# Shaping a nanobody against a Fis-like protein

The target is a putative Fis-like DNA-binding protein from bacteria. The site in question combines a helical surface with an adjoining loop, and the binder is a 115-residue nanobody.

Target sequence: MDTIELEPVKTNYNPNPAMSDPIQNQTLRECVHRALQNYFAQLEGHPPANVYEMVLAEIEVPLLQVVLKYTKGNQSKAAILLGLSRGTLRKKIKLYNIDQY

Starting nanobody: EVQLVESGGGLVQAGESLRLSCAASGSVFRINEMGWYRQPPGKQREGVAAITSSGDTYYAESVKGRFAISKANAKNTVYLQMNSLRPEDTAVYYCKVVQSLEFYWGQGTQVTVSS

Co-folded model of the target and the binder:
């Protein structure tokens, strides 16, 4: 049985809010929404293209990088952690040219 | 940070051609689009041409048939071939790159078309 050890949660307590990481004041969903609003506002009448793939890459690349580092490059354990088949994980690693952790 | 280096601007006579180029460097990840905008004297900046990562091209109506956009993916470089230039094409031409939901702009290169 492959056991993946989870690290302790480090960010659920912050006694110095003035020193807080600005990202932790917004959810990931809110950050993506805001970035997309800004993107469409800056188009100035030009058609957008490939937005789905552009946004997915912004999320999937760091997700894969962090999980692969956590599993020390073990793709079978990474696939389990991600909830993906090993074939799907390998496809995404190739698609994004993910360097080893 | 993506850095853009533009070249190819200058002074030409009406009917002549120029070729602009723009190379992207620095923190290049996955360029979604490269393109050209221009700002005529005393007017707002307007789009000229764009090319997407998949190779689809778009042109302003005023330049269709005269301008051609292309790219060299291996060099992260976009080109604008400007043929049959007219005095109304006089403007500062800016390179644009779209990556990671961000817009990156060049410093601009002056194109002046005299009669």
């Amino acid at each position: 049985m492959d056991t993946i050890e989870l690290e302790p949660v480090k960010t659920n307590y912050n006694p110095n809010p003035a020193m807080s990481d600005p990202i932790q004041n917004q959810t990931l969903r809110e950050c993506v929404h805001r970035a997309l609003q800004n993107y469409f506002a800056q188009l100035e009448g030009h058609p957008p293209a490939n937005v789905y793939e552009m946004v997915l890459a912004e999320i999937e690349v760091p997700l894969l990088q962090v999980v692969l580092k956590y599993t020390k490059g073990n793709q079978s354990k990474a696939a389990i952690l991600l909830g993906l088949s090993r074939g799907t994980l390998r496809k995404k690693i190739k698609l994004y040219n993910i360097d080893q952790y | 940070e993506v850095q853009l280096v533009e070249s190819g601007g200058g002074l030409v006579q009406a009917g002549e051609s120029l070729r602009l180029s723009c190379a992207a460097s620095g923190s290049v990840f996955r360029i979604n689009e490269m393109g050209w905008y221009r700002q005529p004297p005393g007017k707002q900046r307007e789009g000229v041409a764009a090319i997407t990562s998949s190779g689809d091209t778009y042109y302003a109506e005023s330049v269709k048939g005269r301008f051609a956009i292309s790219k060299a993916n291996a060099k992260n470089t976009v080109y604008l071939q400007m043929n049959s230039l007219r005095p109304e094409d006089t403007a500062v031409y800016y390179c644009k790159v779209v990556q990671s939901l961000e817009f990156y702009w060049g410093q601009g290169t002056q194109v002046t078309v005299s009669s």

All structures here are computed, so every binding effect is a prediction rather than a measurement. Residues are numbered sequentially along each chain, not by an antibody scheme. Each variant mutates the parent sequence, meaning the best binder so far.

## The CDR loops and the target helices

The first variant combines T52I and L101N. Binder T52, in CDR2, rests against target A49, while L101, in CDR3, nestles among target A35, L36, Y39, M54 and V55. Together, these mutations are predicted to weaken binding greatly. No reliable pose emerges. A polar amide probably suits that greasy pocket poorly, though either mutation could be responsible.

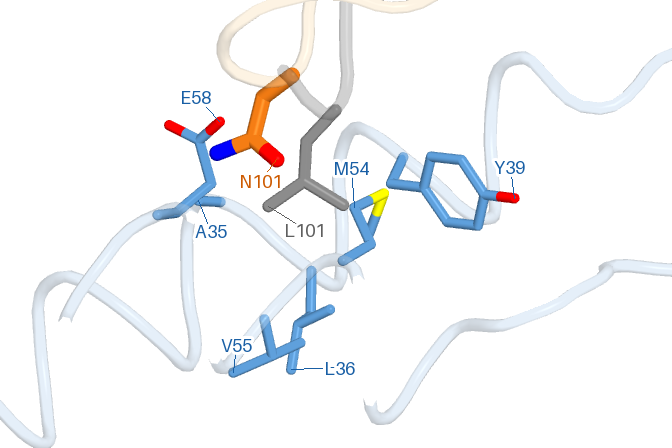
L101N beside target A35, L36, Y39, M54 and V55, with the old side chain gray, the new one orange and target residues blue. These views use one predicted model apiece and draw its polar contacts as dashes; the discussion ignores those that don't recur across predictions.

Binder N32, in CDR1, hydrogen-bonds to the target's A49 backbone and touches M54; binder F103, in CDR3, lies against target Y39, Q42 and L43. Modeling suggests that with N32H and F103P, the binder loses much of its affinity. Its placement is uncertain. Proline removes an aromatic ring and may distort CDR3, while histidine may not reproduce the asparagine's bond.

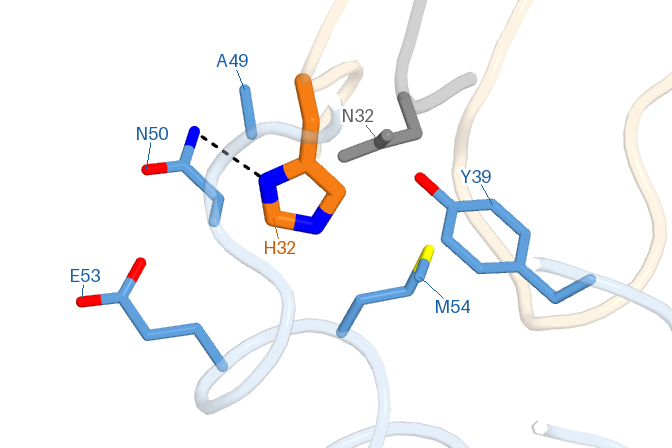
N32H near target A49, N50 and M54.

Next, R30Y replaces a CDR1 arginine that leans on target Y96, and L101Q replaces the leucine in the helical pocket. Compared with the parent sequence, this variant shows a large loss of predicted affinity. It has no dependable pose, and a polar side chain at 101 is again a plausible cause, although R30Y may contribute.

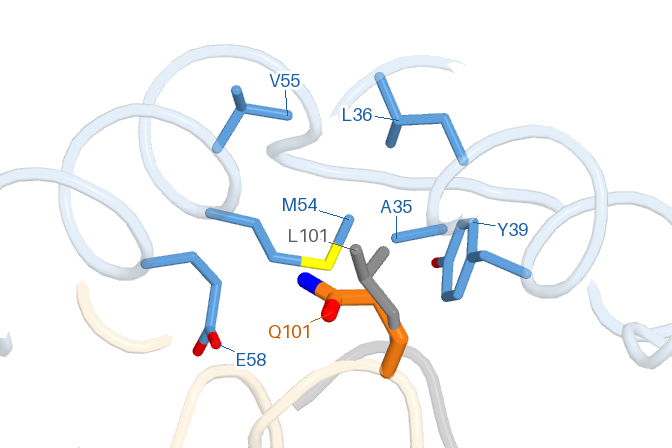
L101Q among target A35, L36, Y39, M54 and V55.

On its own, N32Y replaces the asparagine that bonds to the target's A49 backbone and touches M54. This mutation weakens predicted binding, and the complex cannot be placed with confidence. Tyrosine is probably too bulky for a spot where a short amide reaches the backbone.

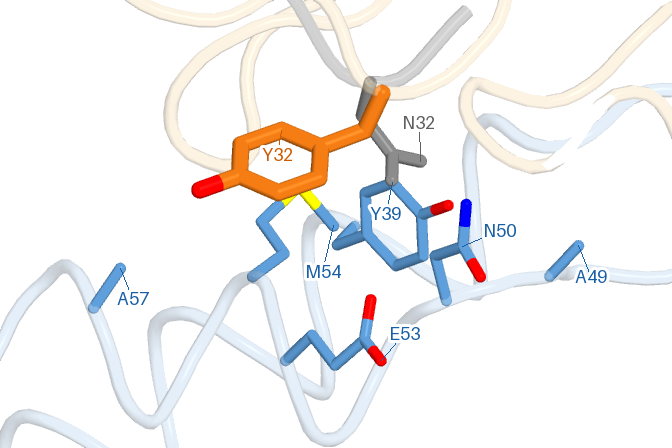
N32Y near target A49, N50, E53 and M54.

F103S exchanges the ring lying against target Y39, Q42 and L43 for serine. The models suggest that affinity falls sharply. No clear pose remains, but this single mutation implies that the ring's broad packing surface matters.

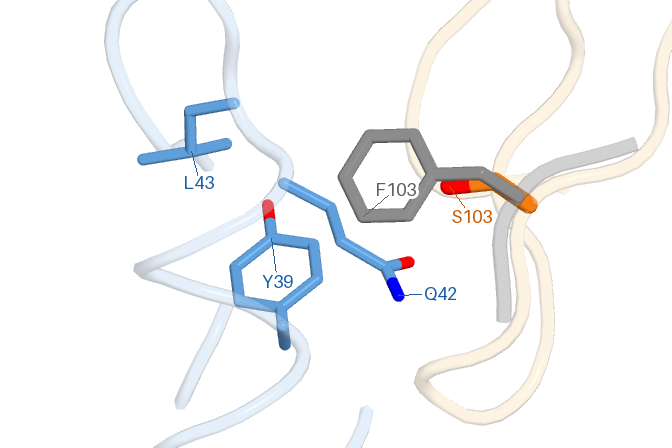
F103S beside target Y39, Q42 and L43.

F103L puts leucine against the same three residues, while R30E reverses the charge beside target Y96. Relative to the parent sequence, the pair shows a steep drop in computed affinity, with no settled pose. Hydrophobicity alone may be insufficient at 103, or the new glutamate may be unwelcome near the target's acidic helix.

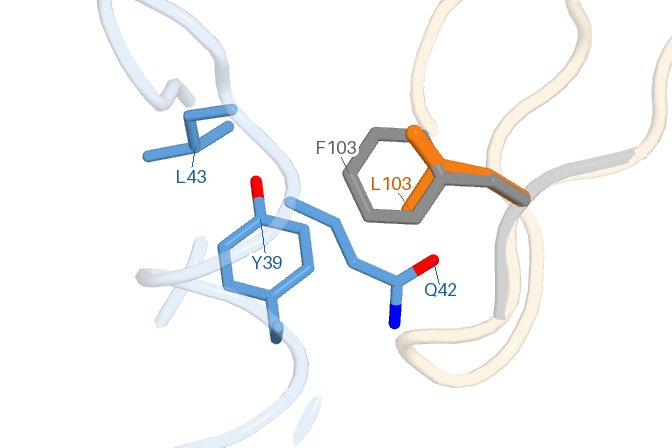
F103L, overlaid on the parent sequence's pose, with target Y39, Q42 and L43.

## CDR2 and the target loop

T52D and Y58W alter CDR2 residues that contact target A49 and P47, respectively. These mutations leave predicted binding about as it is, and neither is kept. Binder D52 only grazes target A49 and N50, while W58 covers target H46 and P47. Binder R30 also reaches target A57, and binder E33 hydrogen-bonds to target H46. Gains and losses may simply cancel.

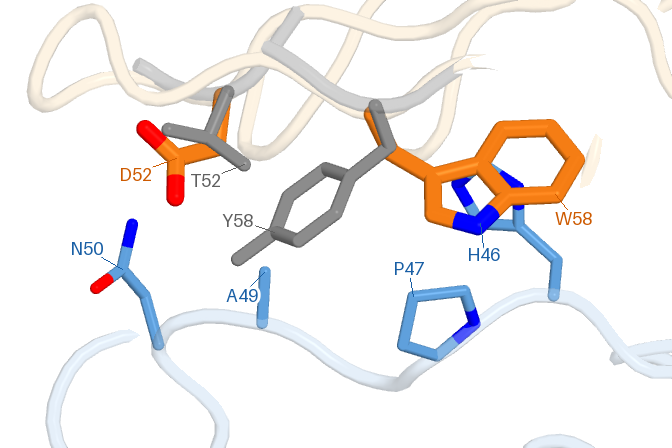
Y58W and T52D along target H46, P47, A49 and N50.

Y58E swaps the ring resting on target P47 for an acidic side chain. Modeling suggests that the binder roughly retains its affinity, and the parent sequence stays. The glutamate hardly reaches P47, and the salt bridge between binder R45 and target E44 disappears, so neither contact seems essential.

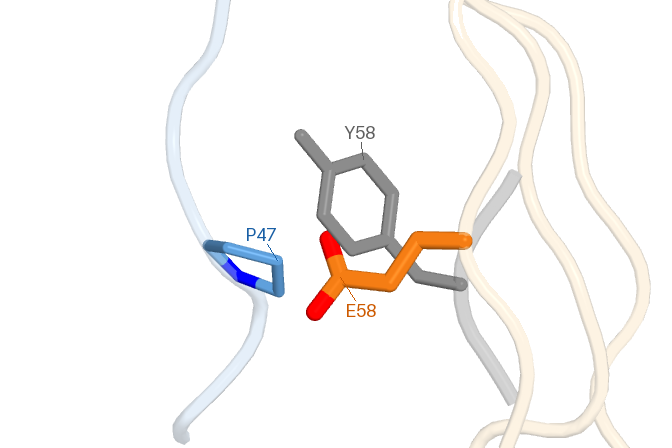
Y58E beside target P47.

## Around the target's acidic helix

Binder S100, in CDR3, sits against target E58 and hydrogen-bonds to it. Compared with the parent sequence, the binder carrying S100I shows a large loss of predicted affinity. No trustworthy pose is found. Isoleucine cannot make the hydroxyl's bond and probably crowds the charged carboxylate.

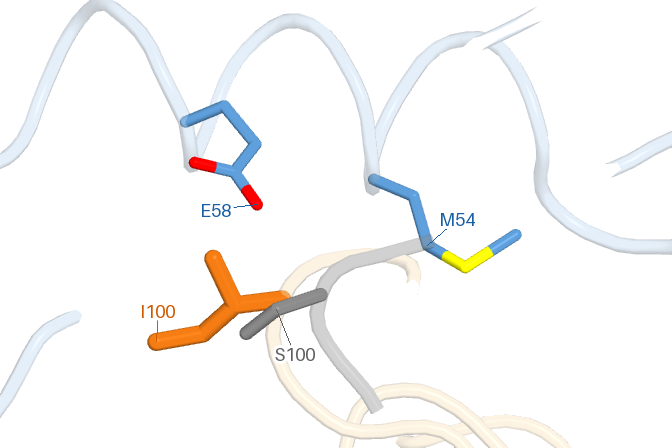
S100I near target M54 and E58.

F29N changes a CDR1 ring that lies across target A57, E58 and V61, and N32D changes the amide bonded to the target's A49 backbone. The two mutations weaken modeled binding. Binder N29 makes no lasting contact, and D32 still touches target M54 but loses the backbone bond, plausibly because aspartate has no side-chain hydrogen to donate. Binder S53 also loses its bond to target N50, and binder L101 its contact with target L36.

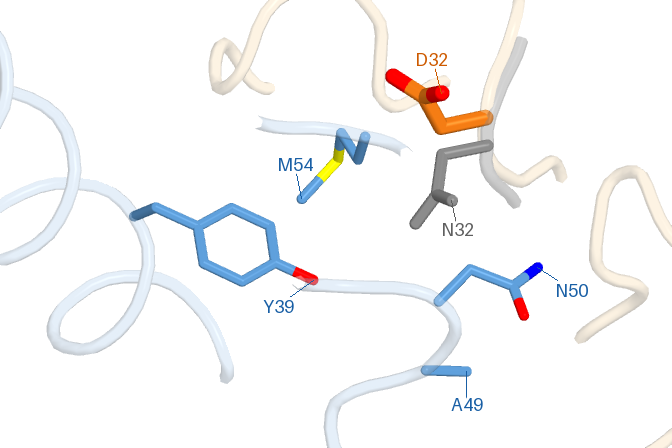
N32D near target A49, N50 and M54.

## Where the target loop meets the helix

The parent sequence is still the starting nanobody. E33Q neutralizes a CDR1 glutamate that just brushes target P47, and Y58F removes the hydroxyl from the ring resting on that proline. Modeling suggests that the binder gains affinity, and both mutations carry forward.

Binder Q33 now lies against target H46 and hydrogen-bonds to it and to the P47 backbone, while F58 keeps the proline contact. Binder Y37 and K96 add bonds to the backbones of target H46 and L43, respectively, and binder S54 bonds to target N50. Glutamine can donate a hydrogen bond to a backbone carbonyl where glutamate cannot, which may help, but neither mutation is tested alone.

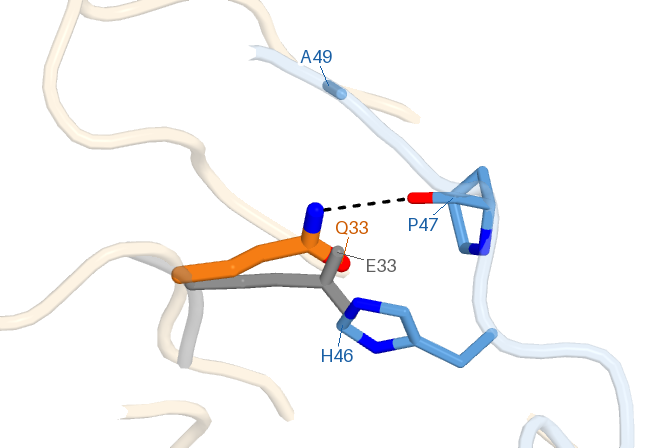
E33Q beside target H46, P47 and A49.

In this new parent sequence, binder F103 touches target Y39, Q42, L43 and H46. By comparison, the variant carrying F103H shows a gain in predicted affinity and becomes the parent sequence.

Histidine keeps the first three contacts and hydrogen-bonds to the target's Y39 backbone, suggesting that a flat ring with a polar edge suits this spot. New bonds also join binder R30 to the target's L95 backbone, binder Y37 to its L43 backbone, and the binder's W36 backbone to target H46. Meanwhile, binder Q33 lets go of target H46, and binder F29 of target E58.

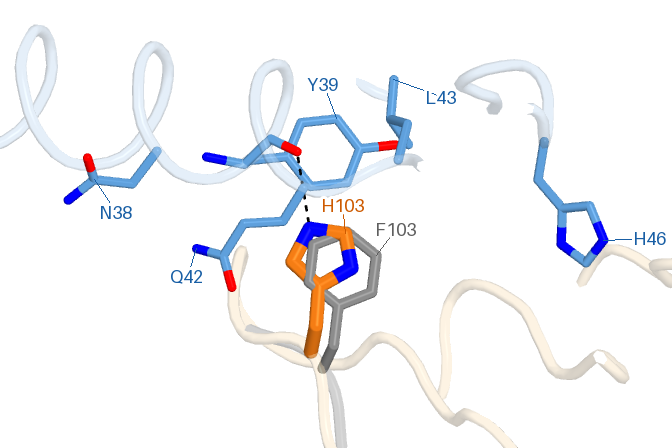
F103H with target Y39, Q42, L43 and H46.

## CDR3 and the helical pocket

V98Y and L101E change two CDR3 residues: the valine contacting target Y39 and M54, and the leucine in the adjacent pocket. Together they are predicted to weaken binding severely, and no convincing pose results. Burying a charge is probably costly, and tyrosine may add crowding.

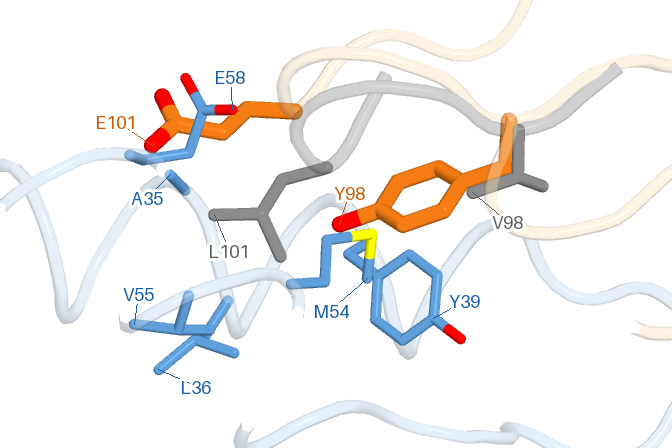
L101E and V98Y, overlaid on the parent sequence's pose, with target L36, Y39, M54 and V55.

F58Y restores the hydroxyl to the ring on target P47, while L101P puts proline in place of the pocket leucine. The models suggest a large loss of affinity and leave the pose unresolved. Since the starting nanobody accommodates Y58, proline is the likelier cause: it is shorter than leucine and constrains the backbone.

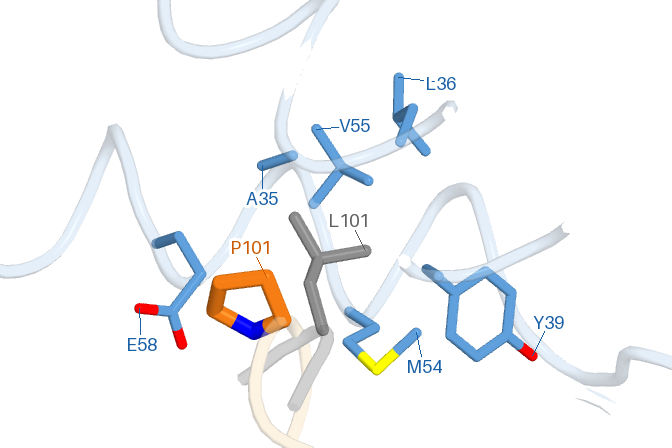
L101P, overlaid on the parent sequence's pose, with target A35, L36, Y39, M54 and V55.

## The flanks of the pocket

T52S removes a methyl group from the CDR2 threonine resting on target A49. Against the parent sequence, this variant shows higher predicted affinity, and the mutation is kept. Serine only skims target A49 and N50. The bond from binder S54 to target N50 reappears, while bonds from binder R30 to the target's L95 backbone and from the binder's V48 backbone to target H46 vanish. A smaller residue may let CDR2 settle, but the contacts do not clearly explain the gain.

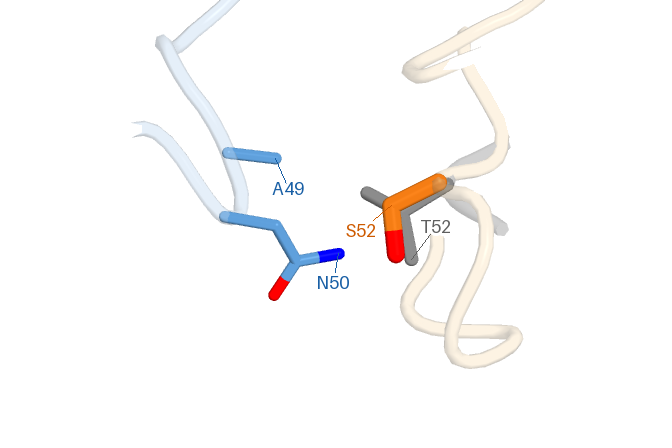
T52S beside target A49 and N50.

E102R reverses the charge of a CDR3 residue with no persistent target contact, and H103F replaces the histidine bonded to the target's Y39 backbone. The pair weakens predicted binding and is not kept.

Binder R102 makes no stable contact either, and F103 touches target Y39, Q42 and L43 without the bond. Target H46 loses its bonds to the backbones of binder W36 and A49, and binder V98 leaves target M54. New contacts from binder F29, Y37 and K96 to target A57, E44 and H46, respectively, apparently do not compensate. The result fits the earlier preference for histidine, though E102R may share the blame.

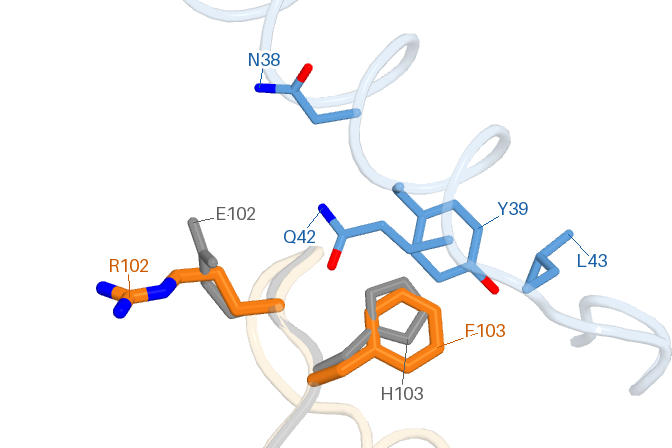
H103F and E102R with target N38, Y39, Q42 and L43.

## What this target wants

The best design carries E33Q, T52S, Y58F and F103H. It is predicted to bind far better than the starting nanobody, with a confidently modeled interface.

Final nanobody: EVQLVESGGGLVQAGESLRLSCAASGSVFRINQMGWYRQPPGKQREGVAAISSSGDTFYAESVKGRFAISKANAKNTVYLQMNSLRPEDTAVYYCKVVQSLEHYWGQGTQVTVSS

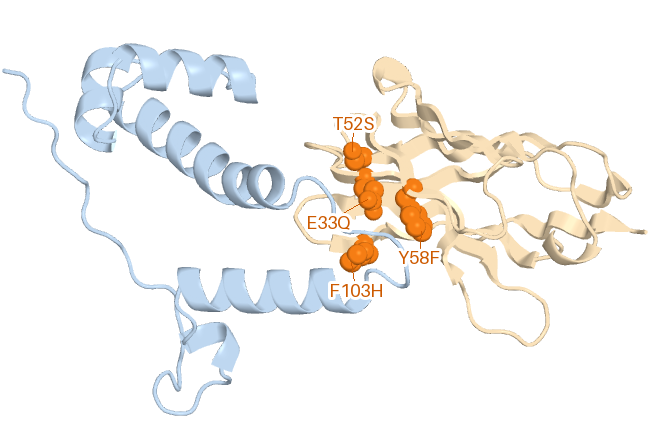
The final complex, with the target pale blue, the binder pale orange and the side chains that differ from the start as orange spheres.

The predictions favor an interface built on CDR3: leucine at 101 in the hydrophobic pocket, a small hydrogen-bonding serine at 100 facing target E58, and a flat ring at 103, preferably histidine. Along the target loop, they favor asparagine at binder position 32 and serine at 52. Glutamine at 33 and phenylalanine at 58 are favored as a pair, although 58 appears tolerant of quite different side chains.

The models argue against tyrosine at 32, isoleucine at 100 and serine at 103, each tested alone. Every variant with a polar, charged or proline residue at 101 also fares badly, though always alongside a second mutation. Overall, the predictions favor keeping the pocket filled and surrounding it with compact polar side chains that can reach the target's exposed backbone.